# Designing an antibody Fv against a Cytophagales helix-turn-helix protein

This site poses a problem of mixed chemistry. Small and aliphatic side chains on its helices lie close to exposed carboxylates, so a binder has to cover a nonpolar patch while accommodating the charges around it. The target is a helix-turn-helix protein from Cytophagales, possibly a single domain of it.

Target sequence: MPFRLWLVFLQGISLLELMEDKEIITAYGKLLKEYRERLNLSQEALADLIDSHPTHISRLENGHKQPTLVTIFKLAAALDLKPEGYIKAISESLRKE

Starting Fv: VH: QVQLLESGGGLVQPGGSLRLSCAASGFPVYLRALSWVRQAPGKGLEWVSGIGPSPNDIYYADSVKGRFTISRDNSKNTLYLQMNSLRAEDTAVYYCARAHSVTNIKSGLSYWGQGTLVTVSS VL: QSVLTQPPSASGTPGQRVTISCSGSSSNIGSNDVSWYQQLPGTAPKLLIYKNDRRLSGVPDRFSGSKSGTSASLAISGLQSEDEADYYCSAWDSSLNAGVFGGGTKLTVL

Predicted starting complex, target first:
Amino acid sequence: MPFRLWLVFLQGISLLELMEDKEIITAYGKLLKEYRERLNLSQEALADLIDSHPTHISRLENGHKQPTLVTIFKLAAALDLKPEGYIKAISESLRKE
Amino acid sequence: QVQLLESGGGLVQPGGSLRLSCAASGFPVYLRALSWVRQAPGKGLEWVSGIGPSPNDIYYADSVKGRFTISRDNSKNTLYLQMNSLRAEDTAVYYCARAHSVTNIKSGLSYWGQGTLVTVSS
Amino acid sequence: QSVLTQPPSASGTPGQRVTISCSGSSSNIGSNDVSWYQQLPGTAPKLLIYKNDRRLSGVPDRFSGSKSGTSASLAISGLQSEDEADYYCSAWDSSLNAGVFGGGTKLTVL
Repeated sequence: MPFRLWLVFLQGISLLELMEDKEIITAYGKLLKEYRERLNLSQEALADLIDSHPTHISRLENGHKQPTLVTIFKLAAALDLKPEGYIKAISESLRKE
Repeated sequence: QVQLLESGGGLVQPGGSLRLSCAASGFPVYLRALSWVRQAPGKGLEWVSGIGPSPNDIYYADSVKGRFTISRDNSKNTLYLQMNSLRAEDTAVYYCARAHSVTNIKSGLSYWGQGTLVTVSS
Repeated sequence: QSVLTQPPSASGTPGQRVTISCSGSSSNIGSNDVSWYQQLPGTAPKLLIYKNDRRLSGVPDRFSGSKSGTSASLAISGLQSEDEADYYCSAWDSSLNAGVFGGGTKLTVL
């Protein structure tokens, strides 16, 4: 029994979801970093704005964690953005890649 | 750029009413915590009222409870302070200010308007 | 009478270190973060320090804050003539469910 098939079976539908989700999560994280740096905010300073920890910001920016809907709203507010504008920017980024 | 612009100040008699407006630009007013702070001429700062992102996150200083009402109109991106039963001691410059923290009304106020003068005098 | 107590005035010469104290209670400074504001004549207040010791972006590092128990302190090192202003401490008061300010300290640079 091929070892690769066993690994895929264990990770089945999750691997397919991760491929699509990873593109979106990566785009979110790249835009988060760009907006934060445009405002001259450290990861610690941005985390302070939403009462969070800089490791949470780091994980989001590096695509290691999917943001919750609540996190998207809080971070948009911290960056002085409308949440719908942030979602639009992610969508546009994905279309151009 | 974040900007806050107060208006609606003026001269009013004791017992009168006045509504202050704070037009916000550069951010959606419904996503942030905002406060009114006043300063009587030649005096220190006094916190008056605050409103957070949550609908029930409304607070008043004891000196204004029952007389003042804080509110916002999200379609106009504007914060209001309705002031009723005005007294001479309400005479002050009124500032609109935004909390630094998104989630915490209790945080420091990182953006301020220029203020609007309210004078309560016979 | 302000809820938080500050000295009404302070002074120093250019280059000196000056501290401004802020005294409160368990319901305000003892339980909640302290902020510090600078107010130049004829202008709105400007936030310097939040969360007791964090400088807002753009505030020079010669400004620092600290908190111990129910008291807080603002320190200004390398004092400069443009530091001449009124300084206010502030915190939330959990028993009043409201923000509170100190009475303010007028800093004179000699």

Heavy-chain residues carry the prefix H:, light-chain residues L:, and target residues none. Numbering is sequential along each chain and follows no antibody scheme. All structures and binding effects here are computed, not measured. A script chooses the replacements and applies them to the current lead, initially the starting Fv.

## 1. H:p.Val102Trp and L:p.Tyr50His

After these replacements, the binder is predicted to lose much affinity relative to the current lead. In the lead, H:Val102 of CDR-H3 nestles against Ile50, Ala77 and Ala78 and forms a backbone hydrogen bond with Leu49, while framework L:Tyr50 rests on Asp48. The variant cannot be placed reliably. An indole may be too large for the valine's niche, although the histidine could also contribute.

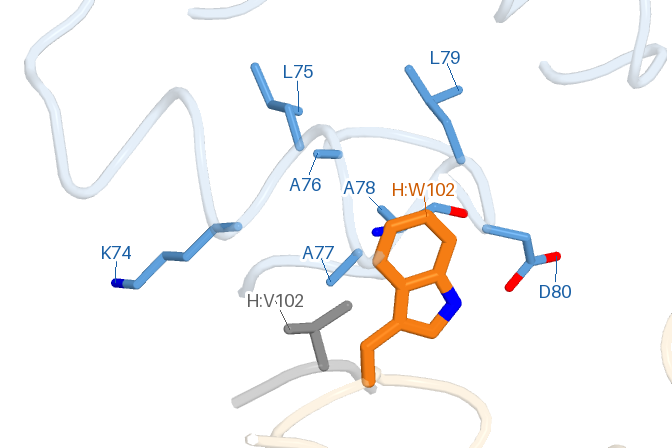
H:p.Val102Trp laid onto the earlier pose near Lys74, Ala77 and Ala78, with the old side chain gray, the new one orange and target residues blue. The close-ups each come from a single predicted structure, whose polar contacts are dashed; some don't hold up in repeat predictions, and the text doesn't count them.

## 2. H:p.Pro28Lys, H:p.Leu31Glu and H:p.Val102Ser

The predicted annotation for this set is strongly affinity-reducing. In CDR-H1, H:Pro28 lies against Leu81 and Lys82, and H:Leu31 against Ala77 and Pro83. Along with H:Val102, they become charged or polar, and no dependable pose emerges. Lost nonpolar contact is a plausible cause, but the effects cannot be separated.

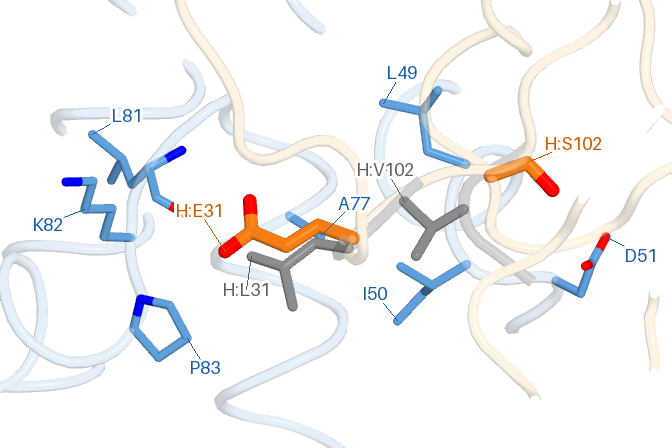
H:p.Leu31Glu and H:p.Val102Ser laid onto the earlier pose near Ile50, Ala77 and Pro83.

## 3. H:p.His100Asn and H:p.Asn104Arg

In this model, the pair appears to leave the binder no better or worse at binding, and the lead stays. Within CDR-H3, H:Asn100 only grazes Leu49, which the histidine covered. H:Arg104 turns a marginal contact with Asp51 into a salt bridge, but L:Lys51 loses its own bridge to that residue. The arginine may simply exchange one charge partner for another.

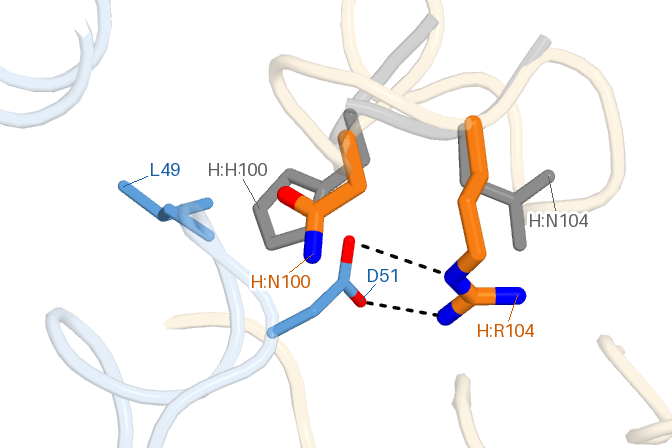
H:p.Asn104Arg and H:p.His100Asn with Leu49 and Asp51.

## 4. H:p.Gly26His, H:p.Pro28Phe and L:p.Arg54Lys

For this binder, these replacements are predicted to be binding-neutral and are not kept. In CDR-L2, L:Lys54 preserves the arginine's salt bridges to Glu44 and Asp48, suggesting that either cation serves. H:Phe28 takes over the proline's contacts with Leu81 and Lys82, and H:His26, like the glycine, hardly reaches Asp80.

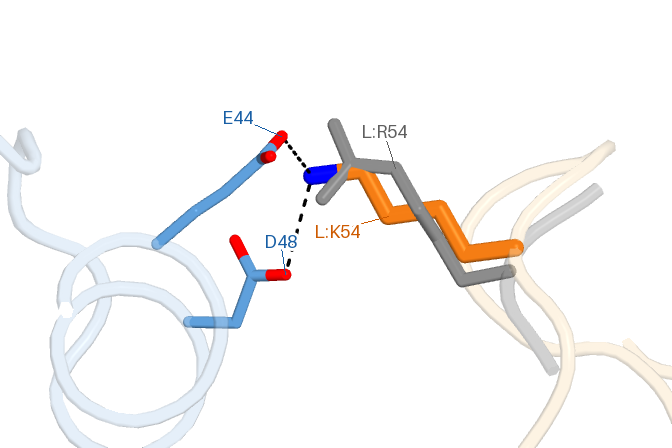
L:p.Arg54Lys with Glu44 and Asp48.

## 5. H:p.Ser101Ala and L:p.Arg54Thr

With these replacements, the modelled association seems to deteriorate. Alanine lacks the hydroxyl with which H:Ser101 hydrogen-bonds to Asp51, and the short, neutral L:Thr54 gives up the bridges to Glu44 and Asp48. Either loss could matter. The bridge from L:Lys51 to Asp51 also goes, but designs 3 and 4 lose it without a net penalty.

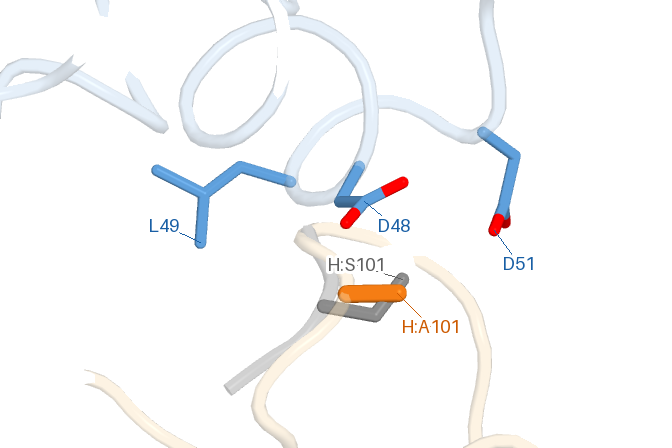
H:p.Ser101Ala with Asp48, Leu49 and Asp51.

## 6. H:p.Leu31Trp and H:p.Arg32Glu

After this pair, the binder is expected to show a large loss in affinity. In the lead, H:Arg32 of CDR-H1 forms a salt bridge with Asp80, leans on Ala77 and hydrogen-bonds to its backbone. The variant's placement is uncertain. Glutamate would be expected to repel Asp80, and tryptophan may crowd the leucine's spot by Ala77 and Pro83.

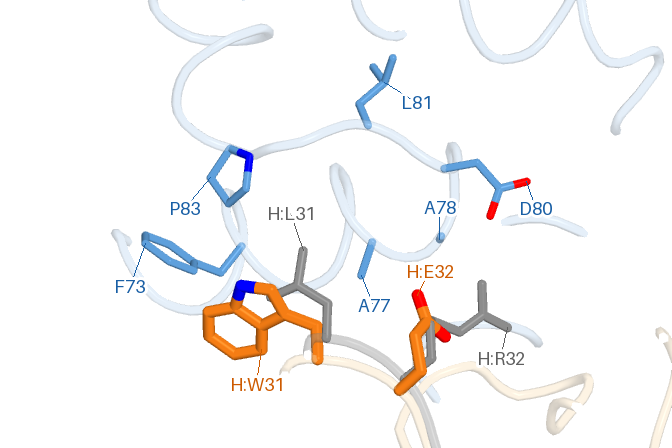
H:p.Leu31Trp and H:p.Arg32Glu laid onto the earlier pose near Ala77, Asp80 and Pro83.

## 7. H:p.Arg32Gly, H:p.Arg98His and L:p.Arg54Tyr

The computed annotation here is strongly affinity-reducing. H:Arg32 and CDR-H3 residue H:Arg98 both pair with Asp80 in the lead, while L:Arg54 serves Glu44 and Asp48. None of the new residues is reliably cationic, and the model finds no convincing complex, probably because charge pairing is removed at both acidic patches.

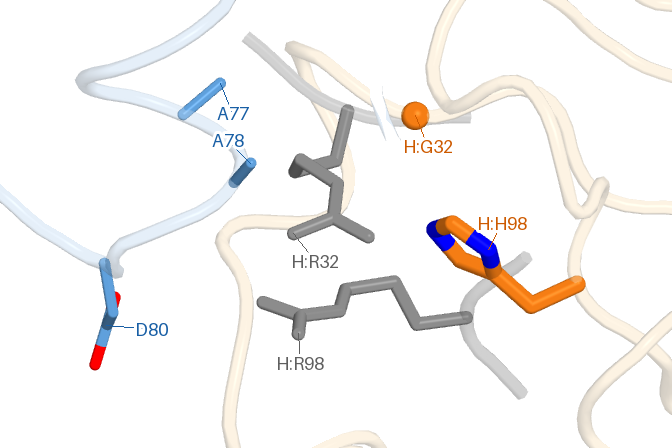
H:p.Arg32Gly and H:p.Arg98His with Ala77, Ala78 and Asp80.

## 8. H:p.Phe27Trp and H:p.Arg98Asp

In this model, these replacements appear to leave the binder far worse at binding. Both affect the surroundings of Asp80, enlarging the CDR-H1 ring that rests against it and reversing the charge of a salt-bridge partner. No trustworthy pose results. Repulsion is the simplest inference, though the larger ring is not tested alone.

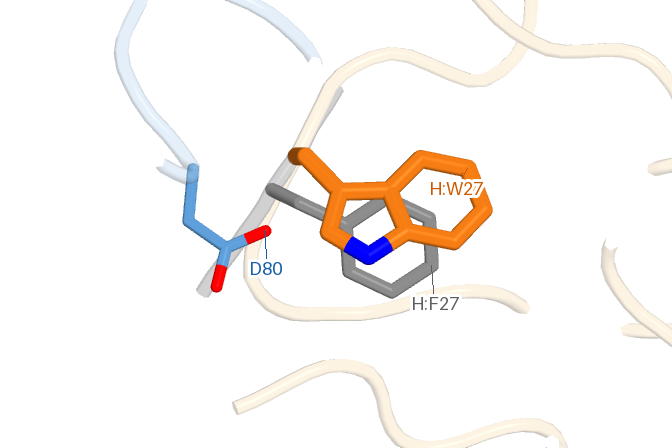
H:p.Phe27Trp with Asp80.

## 9. H:p.Pro28Asp and H:p.Asn104Ile

For this binder, the pair is computed to be binding-neutral, so the lead is unchanged. H:Asp28 trades the proline's contacts for a salt bridge with Lys82, and H:Ile104 settles against Asp51. Meanwhile H:Phe27 loses contact with Asp80, and L:Lys51 its bridge to Asp51. Gains and losses may cancel, and both replaced positions look tolerant.

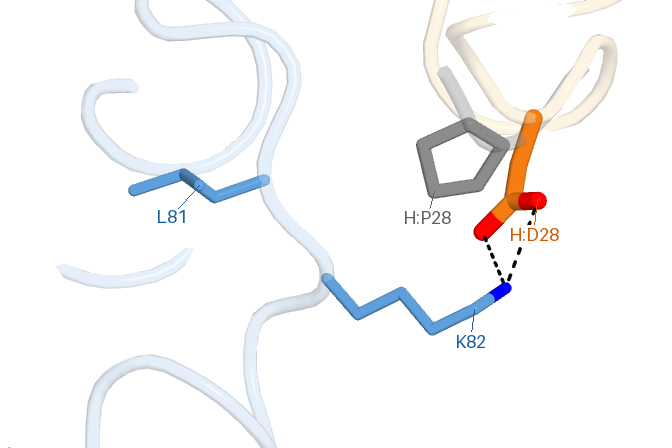
H:p.Pro28Asp with Leu81 and Lys82.

## 10. H:p.Phe27Tyr, L:p.Tyr50Asp and L:p.Arg54Asn

With this set, the predicted association seems to deteriorate sharply. The light chain would face Asp48 with a carboxylate in place of a ring, and without the arginine that bridges Glu44 and Asp48. That electrostatic mismatch could explain why the pose is unresolved. The effect of adding a hydroxyl to H:Phe27, beside Asp80, remains unknown.

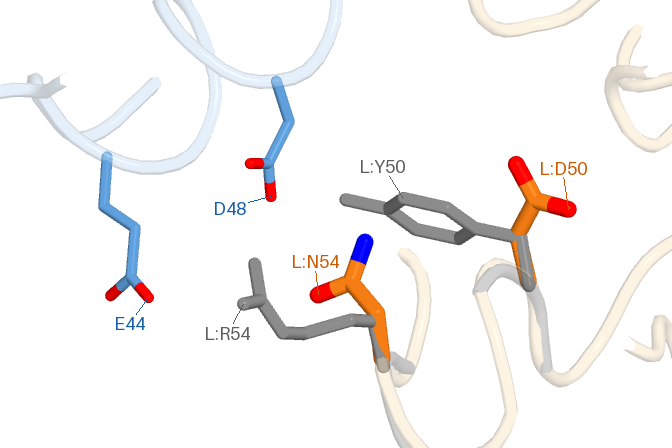
L:p.Arg54Asn and L:p.Tyr50Asp laid onto the earlier pose near Glu44 and Asp48.

## 11. H:p.Arg32Tyr, H:p.Thr103Tyr and L:p.Tyr50Ile

After these replacements, the binder is predicted to fall far below the current lead in affinity. H:Thr103 of CDR-H3 ordinarily hydrogen-bonds to Asp51 and lies against Lys74, where tyrosine may be too long. The variant also gives up the H:Arg32 charge beside Asp80 and the ring over Asp48. With no reliable pose, the blame cannot be apportioned.

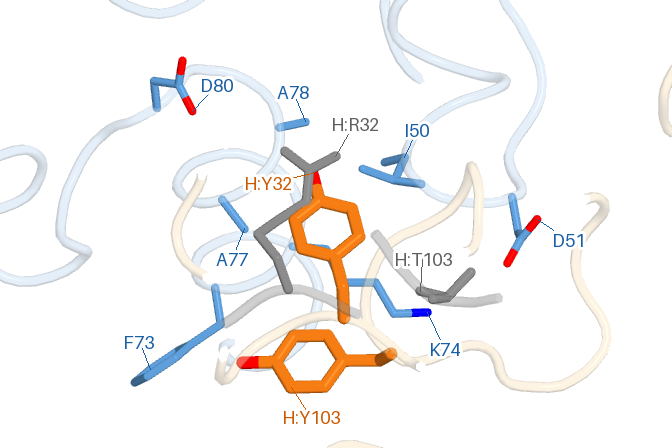
H:p.Arg32Tyr and H:p.Thr103Tyr with Asp51, Lys74, Ala77 and Asp80.

## 12. H:p.Tyr30Arg and L:p.Lys51Arg

The predicted annotation for this pair is affinity-reducing. L:Lys51 in CDR-L2 bridges Asp48 and Asp51, whereas the arginine engages only Asp48. In CDR-H1, H:Arg30 loses the tyrosine's faint contact with Pro83 and Glu84. Since the Asp51 bridge disappears in neutral designs too, the contacts do not fully explain the decline.

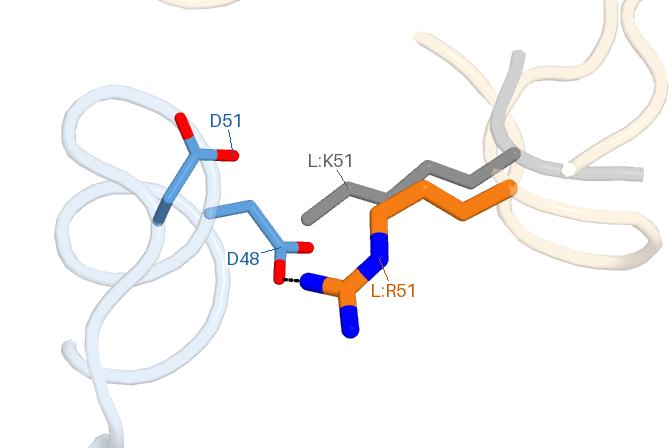
L:p.Lys51Arg with Asp48 and Asp51.

## 13. L:p.Leu56Gln and L:p.Ser57Leu

In this model, these CDR-L2 replacements appear to leave the binder better at binding, and the design becomes the current lead. L:Leu57 lies against Asn40, which the serine scarcely reached, while L:56 stays off the target before and after. H:His100 and L:Lys51 also close onto Asp48, and L:Arg54 onto Glu44, although L:Lys51 again releases Asp51. Leucine's longer reach may extend the interface, but the glutamine could share the credit.

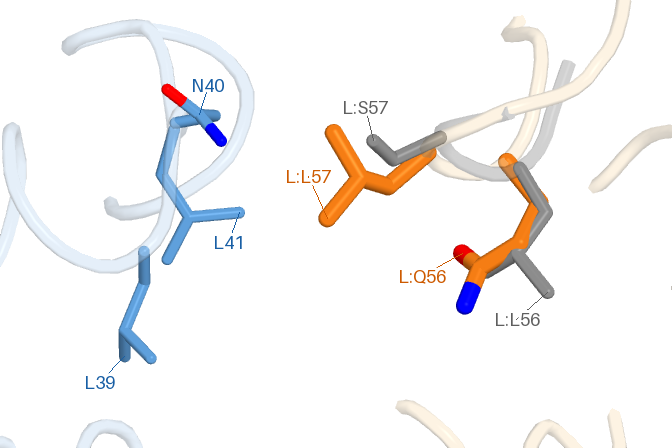
L:p.Ser57Leu and L:p.Leu56Gln with Leu39, Asn40 and Leu41.

## 14. H:p.His100Leu, H:p.Asn104Thr and H:p.Leu109Phe

For this binder, these CDR-H3 replacements are predicted to help binding, and all pass into the new lead. H:Leu100 drops the histidine's contact with Asp48 but keeps Leu49, a natural partner for an aliphatic side chain. H:Thr104 remains marginal at Asp51, and H:109 remains away from the target. H:Val102 now reaches Lys74 and H:Thr103 hydrogen-bonds to Asp51, while H:Leu31 slips off Pro83. The loop may be better seated, though no single cause is isolated.

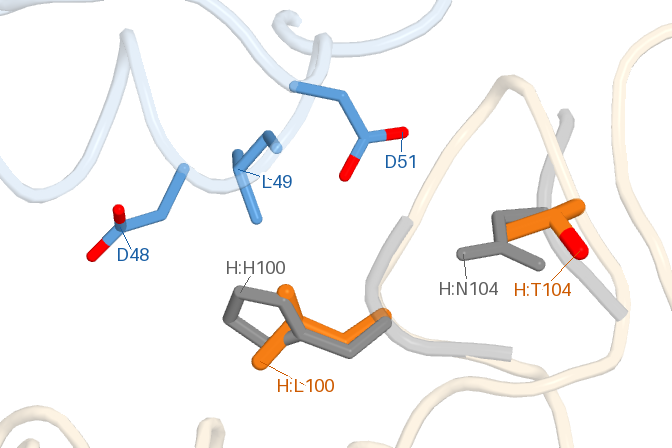
H:p.His100Leu and H:p.Asn104Thr with Asp48, Leu49 and Asp51.

## 15. H:p.Gly26Asp, H:p.Phe27Leu and H:p.Arg98Asn

With these replacements, the modelled association seems to deteriorate greatly. H:Asn98 loses the salt bridge to Asp80, H:Leu27 only brushes the residue that phenylalanine covered, and H:Asp26 brings a negative charge nearby. Together they probably make a much poorer environment for the Asp80 carboxylate.

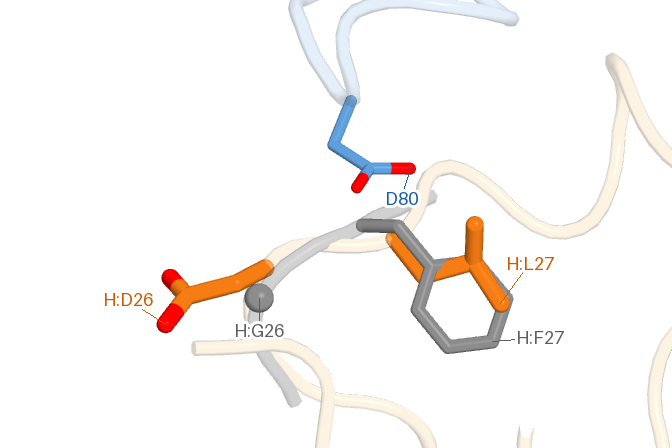
H:p.Phe27Leu and H:p.Gly26Asp with Asp80.

## 16. H:p.Gly26His and H:p.Val102Glu

After this pair, the binder is expected to lose much of the lead's affinity. No credible pose is found. Because H:His26 appears in neutral design 4, suspicion falls on the glutamate. It would put a charge into the valine's largely nonpolar niche among Ile50, Ala77 and Ala78, a cost that nearby Lys74 apparently cannot offset.

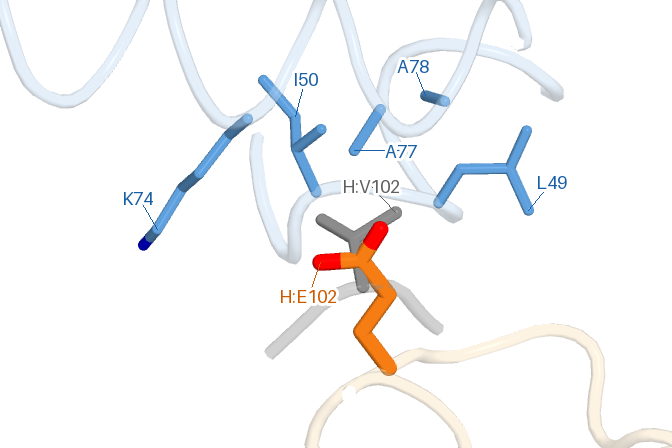
H:p.Val102Glu with Leu49, Ile50, Lys74, Ala77 and Ala78.

## 17. H:p.Tyr30Ser, L:p.Tyr50Trp and L:p.Arg54Val

The computed annotation for this set is strongly affinity-reducing. L:Trp50 meets Leu41, Ala45 and Leu49 but abandons the tyrosine's hydrogen bond to Asp48. L:Val54 loses both acidic partners, and H:Ser30 loses a slight touch on Pro83. Contacts from H:Leu31 to Ala77, H:Ser101 to Asp51 and L:Leu57 to Asn40 vanish too. This suggests a shifted binder whose new nonpolar contacts cannot repay the losses.

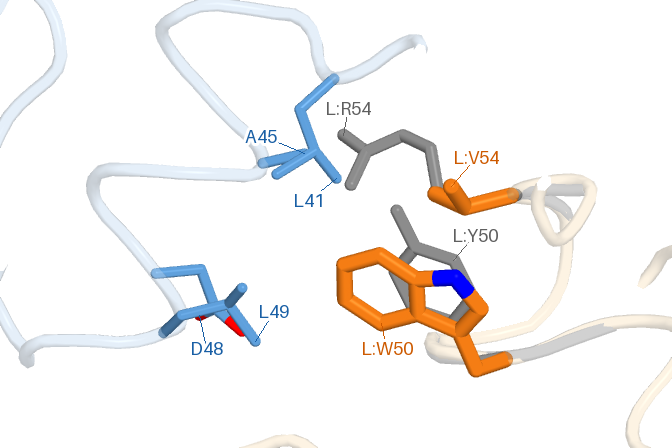
L:p.Tyr50Trp and L:p.Arg54Val, with the old binder laid onto the new pose near Leu41, Ala45, Asp48 and Leu49.

## 18. H:p.Val29Ser and H:p.Ala99Pro

In this model, the pair appears to leave the binder better at binding, and both replacements are kept. Neither position holds a lasting contact with the target, before or after. Elsewhere, framework H:Val2 gains contact with Asp80, H:Pro28 with Leu81 and H:Leu31 with Pro83. Proline may stiffen CDR-H3 and serine may let CDR-H1 resettle, but the contacts establish neither mechanism.

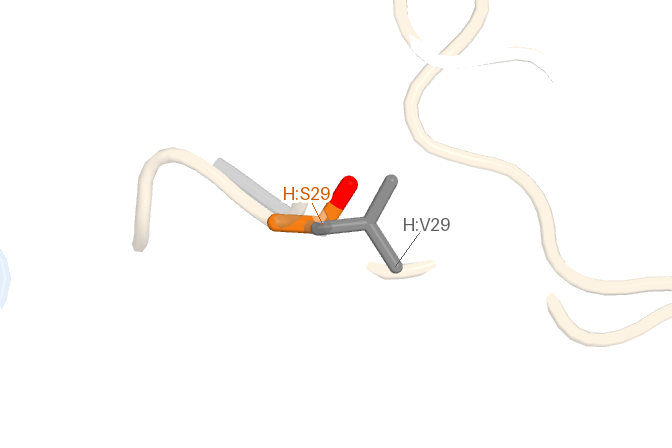
H:p.Val29Ser, with no target residue close enough to be drawn.

## The resulting Fv

Design 18 is the best overall, carrying the replacements of designs 13, 14 and 18. Its interface is modelled with confidence, and it is predicted to bind far better than the starting Fv.

Final sequence: VH: QVQLLESGGGLVQPGGSLRLSCAASGFPSYLRALSWVRQAPGKGLEWVSGIGPSPNDIYYADSVKGRFTISRDNSKNTLYLQMNSLRAEDTAVYYCARPLSVTTIKSGFSYWGQGTLVTVSS VL: QSVLTQPPSASGTPGQRVTISCSGSSSNIGSNDVSWYQQLPGTAPKLLIYKNDRRQLGVPDRFSGSKSGTSASLAISGLQSEDEADYYCSAWDSSLNAGVFGGGTKLTVL

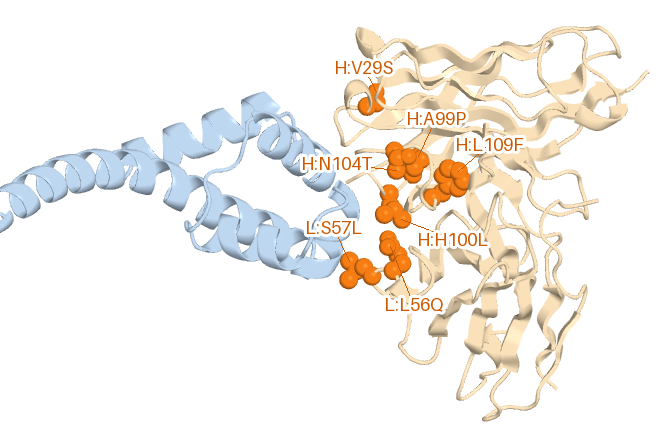
The whole final complex, with the target pale blue, the binder pale orange and side chains that differ from the start as orange spheres.

## What this target wants from a binder

The predictions favor a compact nonpolar center flanked by partners for the target's carboxylates. Every design changes several residues, so individual preferences are inferences.

At the center, H:Val102 fits among Ile50, Lys74, Ala77 and Ala78 while bonding to the Leu49 backbone. Designs with a bulky, polar or charged residue there all fare far worse. H:Leu100 and H:Leu31 extend the nonpolar cover to Leu49 and Pro83.

Around Asp80, the predictions favor H:Arg32 and H:Arg98 together with the H:Phe27 ring. Asp51 is served by the small hydroxyl side chains of H:Ser101 and H:Thr103. Facing Glu44 and Asp48, the favored arrangement is L:Tyr50, L:Lys51 and either arginine or lysine at L:54.

H:28 and H:104 accept varied chemistry, although new salt bridges there bring no net predicted gain. The improved designs leave the central valine and the charge pairing residues in place, changing edge positions, as with L:Leu57 at Asn40, and loop residues off the target. The changes to avoid are crowding or charging the valine's niche, removing the arginines' positive charge, and placing acids opposite Asp48 or Asp80.